# Substitutions in a nanobody designed against a Gemmata RelE/ParE family toxin

The nanobody covers a mixed surface on its target, a type II toxin-antitoxin system RelE/ParE family toxin from Gemmata. This surface combines a proline-rich loop with a strand carrying aromatic side chains, and several glutamates lie along it. All structures and binding changes described here are predictions from a computational model, not experimental observations.

Target sequence: MSAVVSPAAQADTMAIALWYDQQPGRYGTAFNEAVRSAIRAISDAPRQFPPAEDAPTGREFREYFIERFQRRVIYQVRGEDVLVVAVIHSSRRPGAWHRNLPADPPSETT

Starting nanobody (VHH, 114 residues): DVQLQESGGGLVQAGGSLRLSCAASGSISSFAYLGWWRQAPGKEREFVARIRKSGSPFLADSVKGRFTISIDSAENTLALQMNRLKPEDTAVYYCFAQRRRPYWGQGTQVTVSS

Modelled complex:
């Protein structure tokens, strides 16, 4: 499986890492590595993670949870491809990631 | 490196209950997600339930209201309480745990007779 990260998910990751670098501990680099590790795990076994509990009706999304940073990495499996669509804090309200989803993101987006 | 072992499967009449347990070789609290999947003969493995250490449980619609997922930290086990069992619940049930990568148990057979 190959994994693609949508522009929205790239922006999520960049914004979170910058925020962590402004905090005590400066965990931005560790956060970026955790996201890269999550994407590797998703690519290795994309159908072995649970459904996203707040997925829109009729659409299948799955999620990987980064416990250290309390982030949900939300992705979609499309045949042979994986599209990461959001990186969002677990405390955000259900469905916070829906409003910027493309209906059918192109397979070449990233 | 991580070993998961299911127990509690068996044969039960429709309307009955079973409790599945999953023991882990390390601290169960170290996993990001813990859960249960099942596979009926001739079908793909399907999601049943998962629980985050810090969040509420999430269950598939087909079992919601009948099954309960829980963590017993004192026993270091994940449990699935299955009530009002139906013949369509017949499957091999697999324990699932996520750290950086997914881990699976070997499965335990649950058979629900009419």
């Amino acid at each position: 499986m190959s994994a693609v990260v949508s522009p929205a998910a790239q922006a999520d990751t960049m914004a979170i890492a910058l925020w962590y670098d402004q905090q005590p501990g400066r965990y931005g680099t560790a956060f970026n590595e955790a996201v890269r590790s999550a994407i590797r795990a998703i690519s290795d076994a994309p159908r072995q993670f649970p459904p996203a509990e707040d997925a829109p009706t009729g659409r299948e999304f799955r999620e990987y949870f980064i416990e250290r940073f309390q982030r949900r990495v939300i992705y979609q499996v499309r045949g042979e491809d994986v599209l990461v669509v959001a990186v969002i804090h677990s405390s955000r309200r259900p469905g916070a990631w829906h409003r910027n989803l493309p209906a059918d993101p192109p397979s070449e987006t990233t | 490196d991580v070993q998961l072992q299911e127990s509690g499967g068996g044969l039960v009449q429709a309307g009955g209950s079973l409790r599945l347990s999953c023991a882990a070789s390390g601290s169960i609290s170290s996993f990001a997600y813990l859960g249960w999947w099942r596979q009926a003969p001739g079908k793909e493995r399907e999601f049943v339930a998962r629980i985050r250490k810090s969040g509420s449980p999430f269950l598939a619609d087909s079992v919601k209201g009948r099954f309960t997922i829980s963590i017993d930290s004192a026993e270091n086990t994940l449990a699935l309480q299955m009530n009002r069992l139906k013949p369509e619940d017949t499957a091999v049930y697999y324990c699932f745990a996520q750290r950086r990568r997914p881990y699976w148990g070997q499965g335990t057979q649950v058979t629900v007779s009419s």

Residues are numbered sequentially along each chain, without an antibody numbering scheme. In the starting complex, the nanobody's framework and CDR3 lie against the target's Q48–P51 loop segment. CDR1 and CDR2 meet target F65 and glutamates E53, E63 and E67, while CDR3 also reaches target Y64. Every substitution is in the nanobody, and each mutant is compared with the parent, meaning the best design up to that point.

## Y33F

Y33F removes the hydroxyl from a CDR1 tyrosine that hydrogen-bonds to target E63 and rests against target P50 and F65. The mutant underperforms by a wide margin in silico and is dropped. The model cannot place it reliably on the target. Because phenylalanine keeps the ring, the lost bond to the E63 carboxylate is the likely cause.

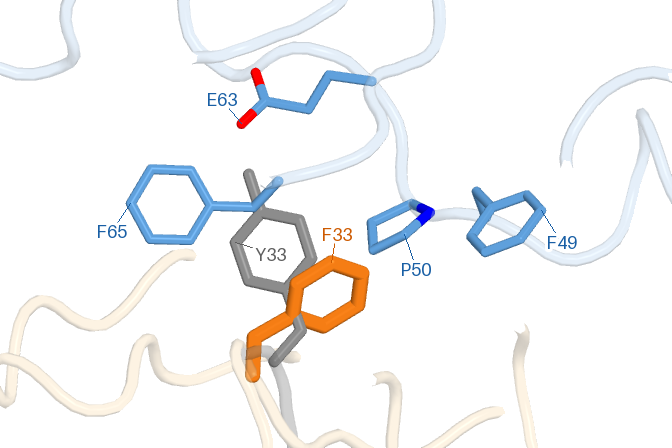
Y33F overlaid on the parent's pose near target P50, E63 and F65, with the old side chain gray, the new one orange and target residues blue. Throughout, dashed lines are the polar contacts of just the one model drawn; the text goes by what most predictions agree on, which may be fewer bonds.

## A32F and R52I

A32F enlarges a CDR1 alanine that touches target F65. R52I replaces a CDR2 arginine that also touches F65 and forms a salt bridge with target E63, but lies near the like charge of target R72. The pair outperforms the parent in silico, and both substitutions are kept.

F32 contacts target F65 and E67, while I52 retains F65 alone. The pose shifts: nanobody Y33 gains a hydrogen bond to target E53, and nanobody W37 moves from target F49 to P50 and bonds to the P51 backbone. Nanobody Y33 and F47 lose contact with target P50. More nonpolar cover for F65 and less charge repulsion may outweigh the lost salt bridge, although neither substitution can be credited separately.

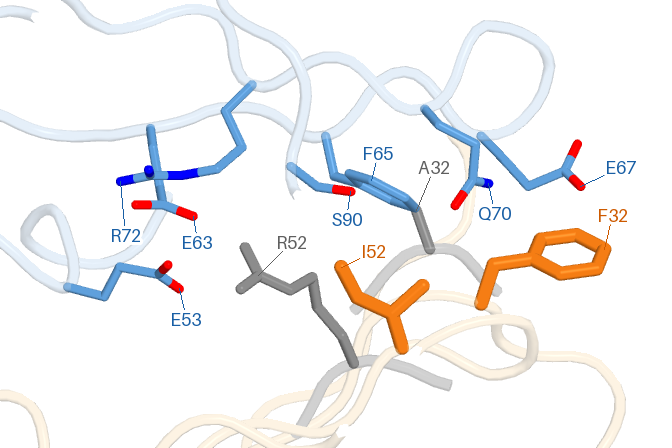
A32F and R52I with target residues including E63, F65, E67 and R72.

## R100P

In the parent, R100 of CDR3 hydrogen-bonds to target S37 and lies against target A41. R100P is expected to help, and this mutant becomes the parent. The proline only grazes target F49 and Y64, so the contacts do not explain the gain. One possibility is that its ring restrains CDR3 in a shape suited to the target.

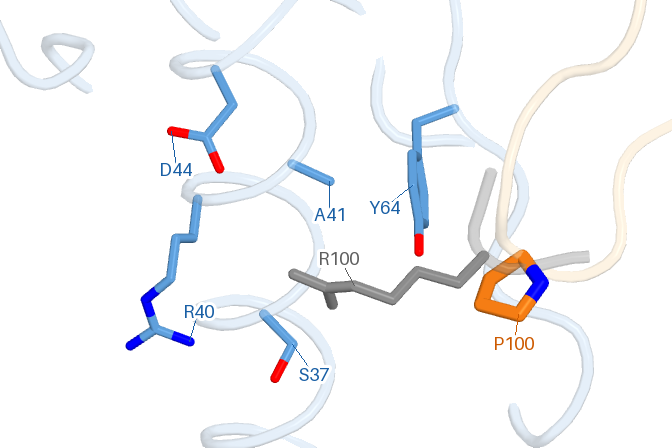
R100P with target S37, R40, A41, D44 and Y64.

## F58R

F58R puts a positive charge at a CDR2 position where phenylalanine lies against target E53 and P94. The mutant outperforms the parent in silico and is carried forward.

R58 forms a salt bridge with target E53, hydrogen-bonds to the backbone of target S90 and R92, and keeps the P94 contact. Arginine can reach a carboxylate and backbone oxygens at once, which a phenyl ring cannot do with hydrogen bonds. These gains apparently outweigh its proximity to target R72 and the loss of two links to E53, a hydrogen bond from nanobody Y33 and packing by nanobody R50.

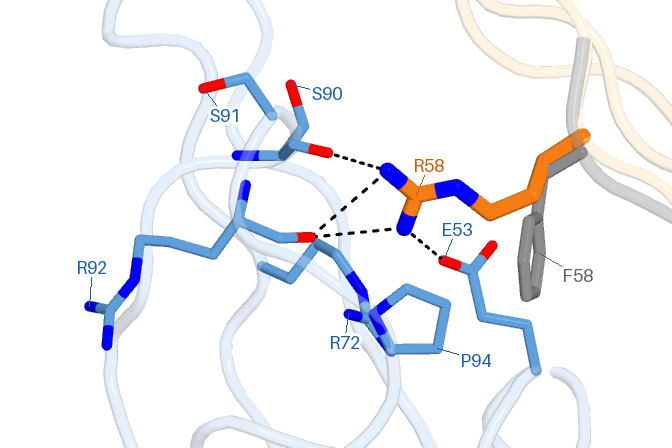
F58R with target E53, R72 and the loop residues S90, S91, R92 and P94.

## Y33I and Q98A

Y33I replaces the tyrosine that bonds to target E63 and touches target F65. Q98A shortens a CDR3 glutamine that lies against target F49 and hydrogen-bonds to the F65 backbone. Together they are expected to hurt greatly, and the parent stands. No dependable binding arrangement emerges. Both new side chains lack hydrogen-bonding groups, so two polar anchors may be lost, but their shares cannot be separated.

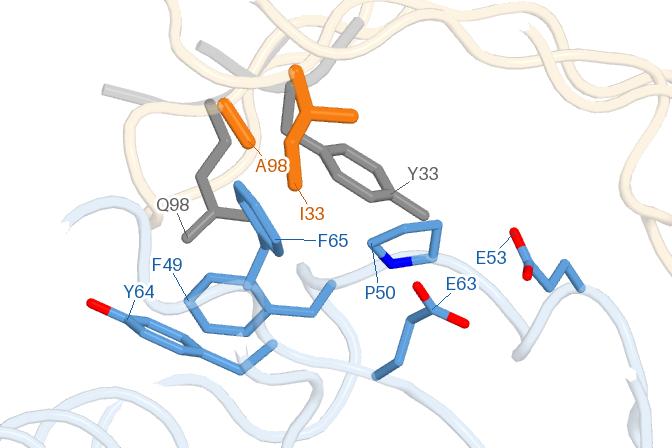
Y33I and Q98A overlaid on the parent's pose near target F49, E63 and F65.

## R58N and P102E

R58N shortens the arginine linking target E53 to the S90–P94 loop. P102E introduces an acid in CDR3, where proline sits against target Q48 and F49. This mutant severely underperforms in silico and is discarded. Its position on the target is uncertain. Asparagine lacks the reach and charge of arginine, and glutamate puts a charge beside an aromatic ring, so either could be responsible.

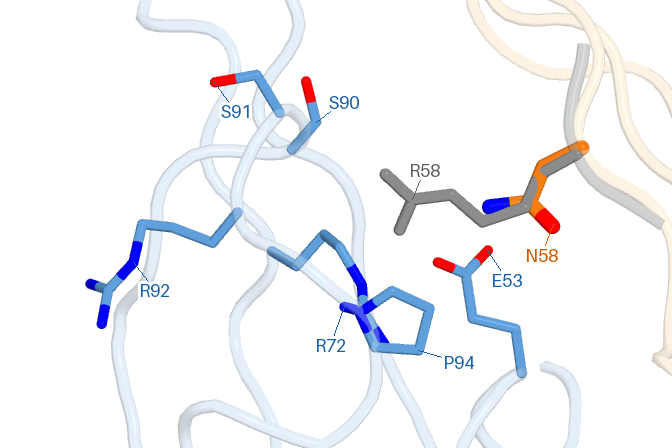
R58N overlaid on the parent's pose near target E53, R72, S90, R92 and P94.

## F32L

F32L exchanges the CDR1 ring that touches target F65 and E67 for a smaller aliphatic side chain. The substitution is expected to hurt, so F32 stays. Leucine keeps the E67 contact but loses F65, and a new contact between nanobody Q98 and target F65 does not appear to compensate. The broad phenyl ring probably spans the two target residues better.

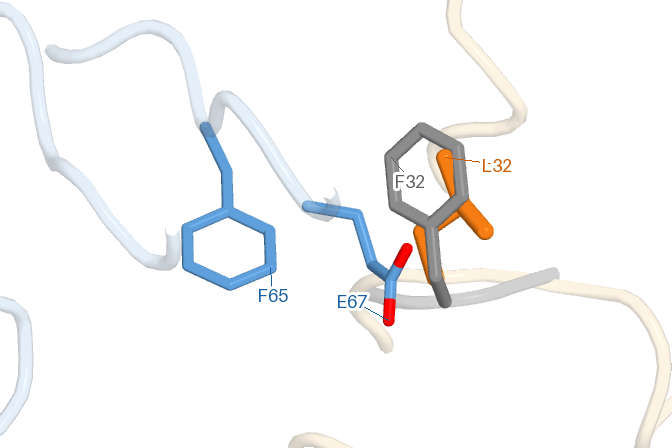
F32L with target F65 and E67.

## Y33A

Y33A removes both the hydroxyl that bonds to target E63 and the ring that meets target F65. In silico, the mutant underperforms heavily and is set aside. Alanine makes only a glancing contact with F65 and none with E63, which suggests that a methyl group can do neither of the tyrosine's jobs.

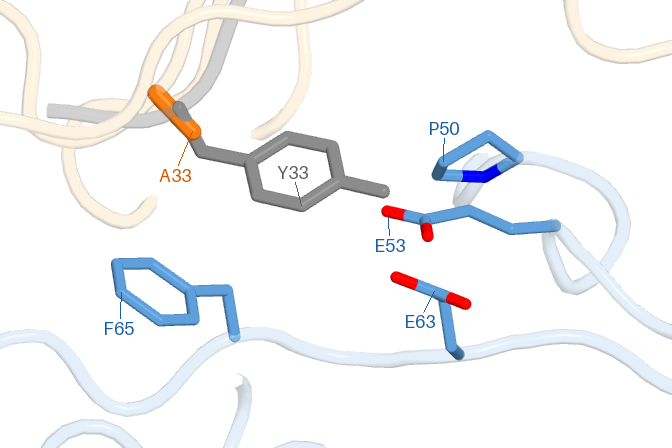
Y33A with target P50, E53, E63 and F65.

## Y33N

Y33N places a short polar side chain at the same position, between target E63 and F65. It is expected to hurt and is not adopted, though the penalty is milder than for alanine.

N33 touches target F65 without bonding to E63. Nanobody R50 instead forms a salt bridge with E63, coming close to target R72. Nanobody R58 gains packing against target E53 but leaves P94, and nanobody Q98 loses target F49. Giving E63 another partner may soften the loss of the tyrosine.

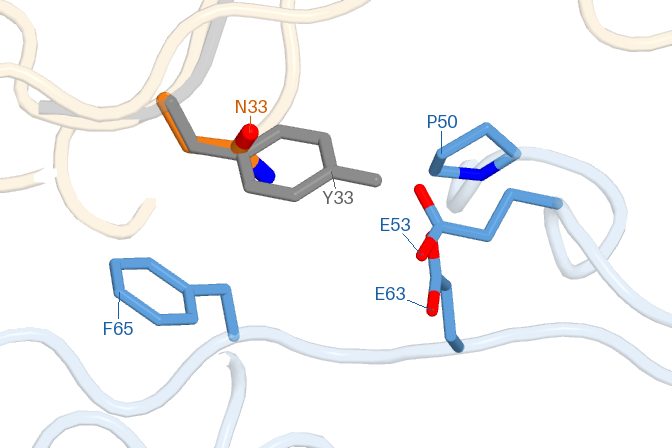
Y33N with target P50, E53, E63 and F65.

## P102Y

P102Y puts a large aromatic side chain in place of the proline that rests on target Q48 and F49. The mutant underperforms markedly in silico, and the parent is retained. Y102 keeps both contacts and adds target A45, while nanobody Q98 loses target F49. The added bulk or the freer backbone may disturb how CDR3 sits, so touching more of the target brings no benefit here.

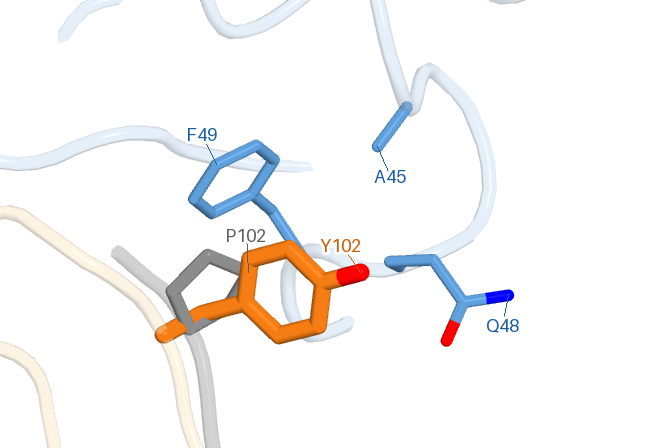
P102Y with target A45, Q48 and F49.

## P102M

P102M offers target Q48 and F49 a long, flexible nonpolar side chain in place of the proline ring. A large predicted loss follows, and the mutant is dropped. Methionine touches the same two residues, and nanobody R58 gains packing against target E53. The contacts therefore do not account for the result, which may reflect the loss of proline's rigidity.

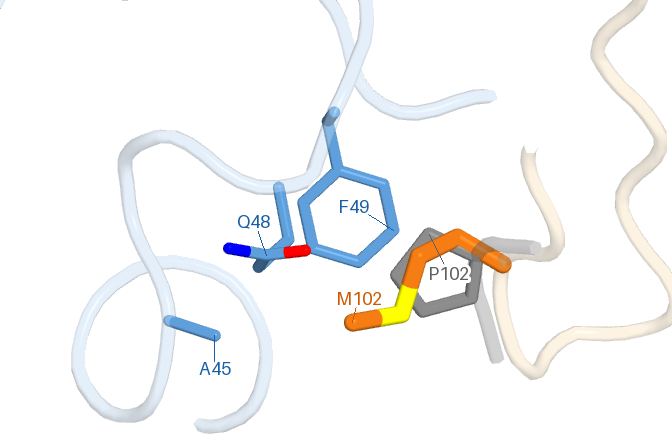
P102M with target A45, Q48 and F49.

## P102N

P102N brings a small amide to the proline's site beside target Q48 and F49. This substitution is expected to hurt substantially and is not kept. The model finds no convincing complex. Asparagine supplies neither a restrained backbone nor a nonpolar surface for F49, and both may matter.

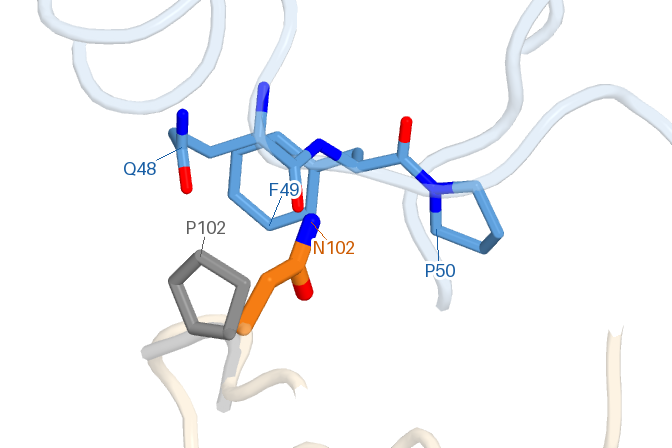
P102N overlaid on the parent's pose near target Q48, F49 and P50.

## R50L and F96Y

R50L removes the CDR2 charge that pairs with target E53. F96Y adds a hydroxyl to the CDR3 ring that lies on target P50. The double mutant underperforms sharply in silico, leaving the parent unchanged. It cannot be docked with any certainty. Leucine cannot form the salt bridge, and the hydroxyl may fit poorly at a nonpolar contact, but neither substitution is tested alone.

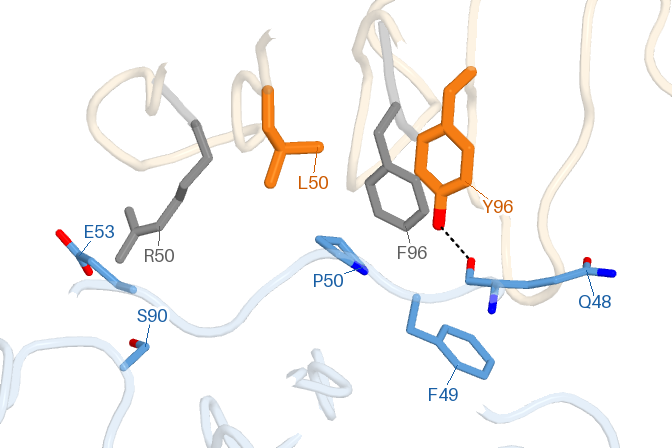
R50L and F96Y with target residues including P50 and E53.

## Y33F with A32F, R52I, F58R and R100P present

Y33F is now made in a parent carrying four substitutions, where the tyrosine still bonds to target E63 and touches target F65. It is expected to hurt badly and is rejected. As in the starting background, the mutant has no reliable placement. The surrounding changes do not seem to make the hydroxyl dispensable.

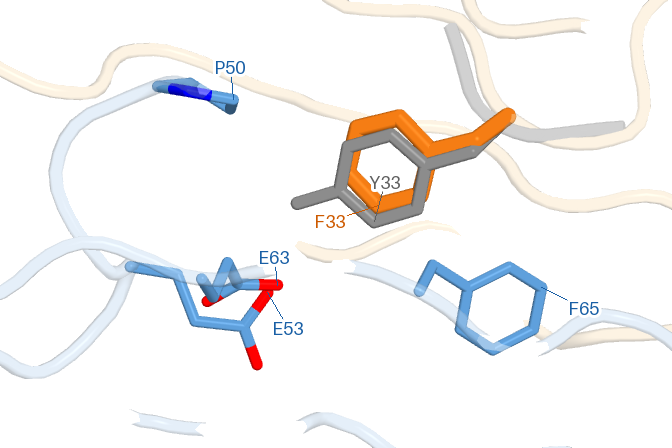
Y33F overlaid on the parent's pose near target P50, E53, E63 and F65.

## F96P

F96P replaces the phenylalanine that covers target P50, at the base of CDR3. The mutant underperforms by a large margin in silico and is discarded. Its binding geometry is unresolved. Proline removes the aromatic face, a good partner for the target's proline ring, and may also distort the strand leading into CDR3.

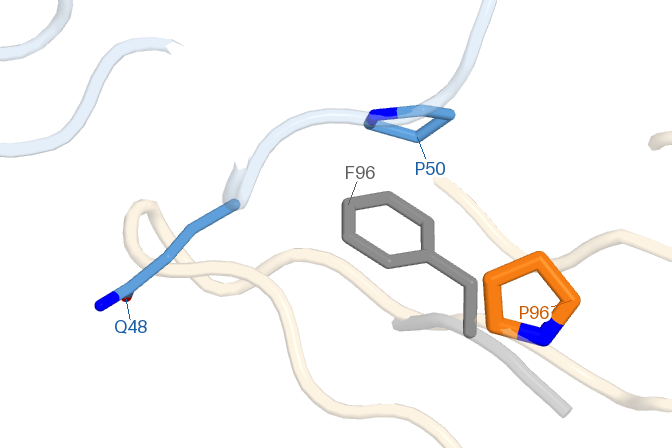
F96P overlaid on the parent's pose near target Q48 and P50.

## Q98Y

Q98Y puts an aromatic ring in place of the glutamine that touches target F49 and bonds to the target F65 backbone. The substitution is expected to hurt severely, so glutamine stays. No well-defined complex is predicted. Tyrosine is bulkier and probably cannot reproduce the amide's backbone hydrogen bond, which the earlier alanine could not supply either.

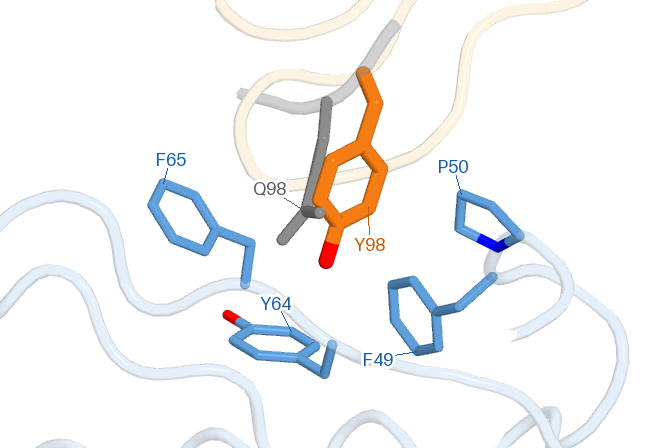
Q98Y overlaid on the parent's pose near target F49, P50, Y64 and F65.

## P102V

P102V substitutes a compact, branched side chain for the proline against target Q48 and F49. The mutant underperforms in silico and is not retained, although it loses less than those with tyrosine, methionine or asparagine alone at this position. Valine keeps both contacts, while nanobody Q98 loses target F49. Its size and nonpolar character probably come closest to proline's, without fixing the backbone as firmly.

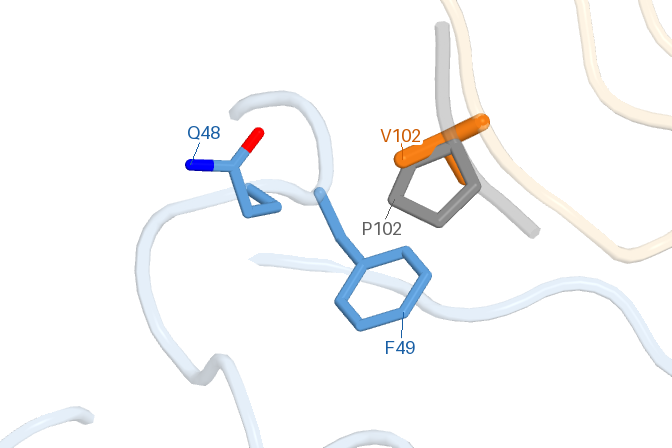
P102V with target Q48 and F49.

## The design carrying A32F, R52I, F58R and R100P

The best design overall is the parent established by F58R. It far outperforms the starting nanobody in silico, and its interface is modelled with confidence.

Final sequence: DVQLQESGGGLVQAGGSLRLSCAASGSISSFFYLGWWRQAPGKEREFVARIIKSGSPRLADSVKGRFTISIDSAENTLALQMNRLKPEDTAVYYCFAQRPRPYWGQGTQVTVSS

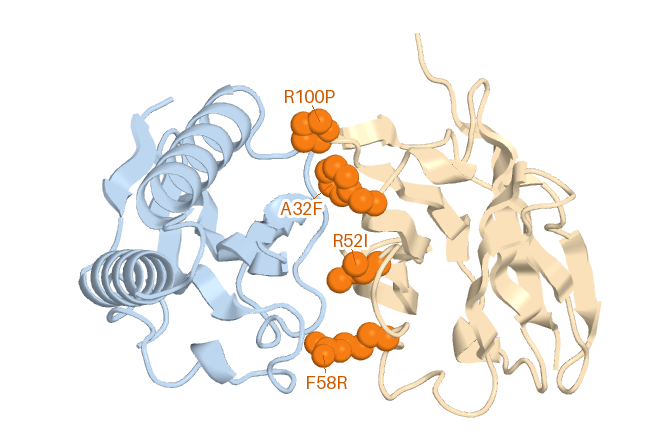
The whole final complex, with the target pale blue, the nanobody pale orange and side chains that differ from the start as orange spheres.

## What the target wants from a binder

Around target F65, the predictions favor nonpolar cover from nanobody F32 and I52. These arrive together, and only F32 is separately supported, by its advantage over leucine. Position 33 favors tyrosine, which both touches F65 and hydrogen-bonds to target E63. At target E53, the favored arrangement has arginines at nanobody positions 50 and 58. The evidence is clearest for R58, which also reaches the backbone of the target's S90–P94 loop.

On the target's Q48–P51 segment, the predictions favor an aromatic F96 over P50 and a compact, rigid P102 against Q48 and F49, with the untested framework residues W37 and W104 alongside. Nanobody Q98 provides an amide for the target F65 backbone, and position 100 favors proline over arginine despite little direct contact.

The changes to avoid, according to the model, are removing the hydroxyl at position 33, replacing the ring at 32 with leucine or at 96 with proline, enlarging Q98 to tyrosine, and putting bulky, flexible or polar side chains at 102.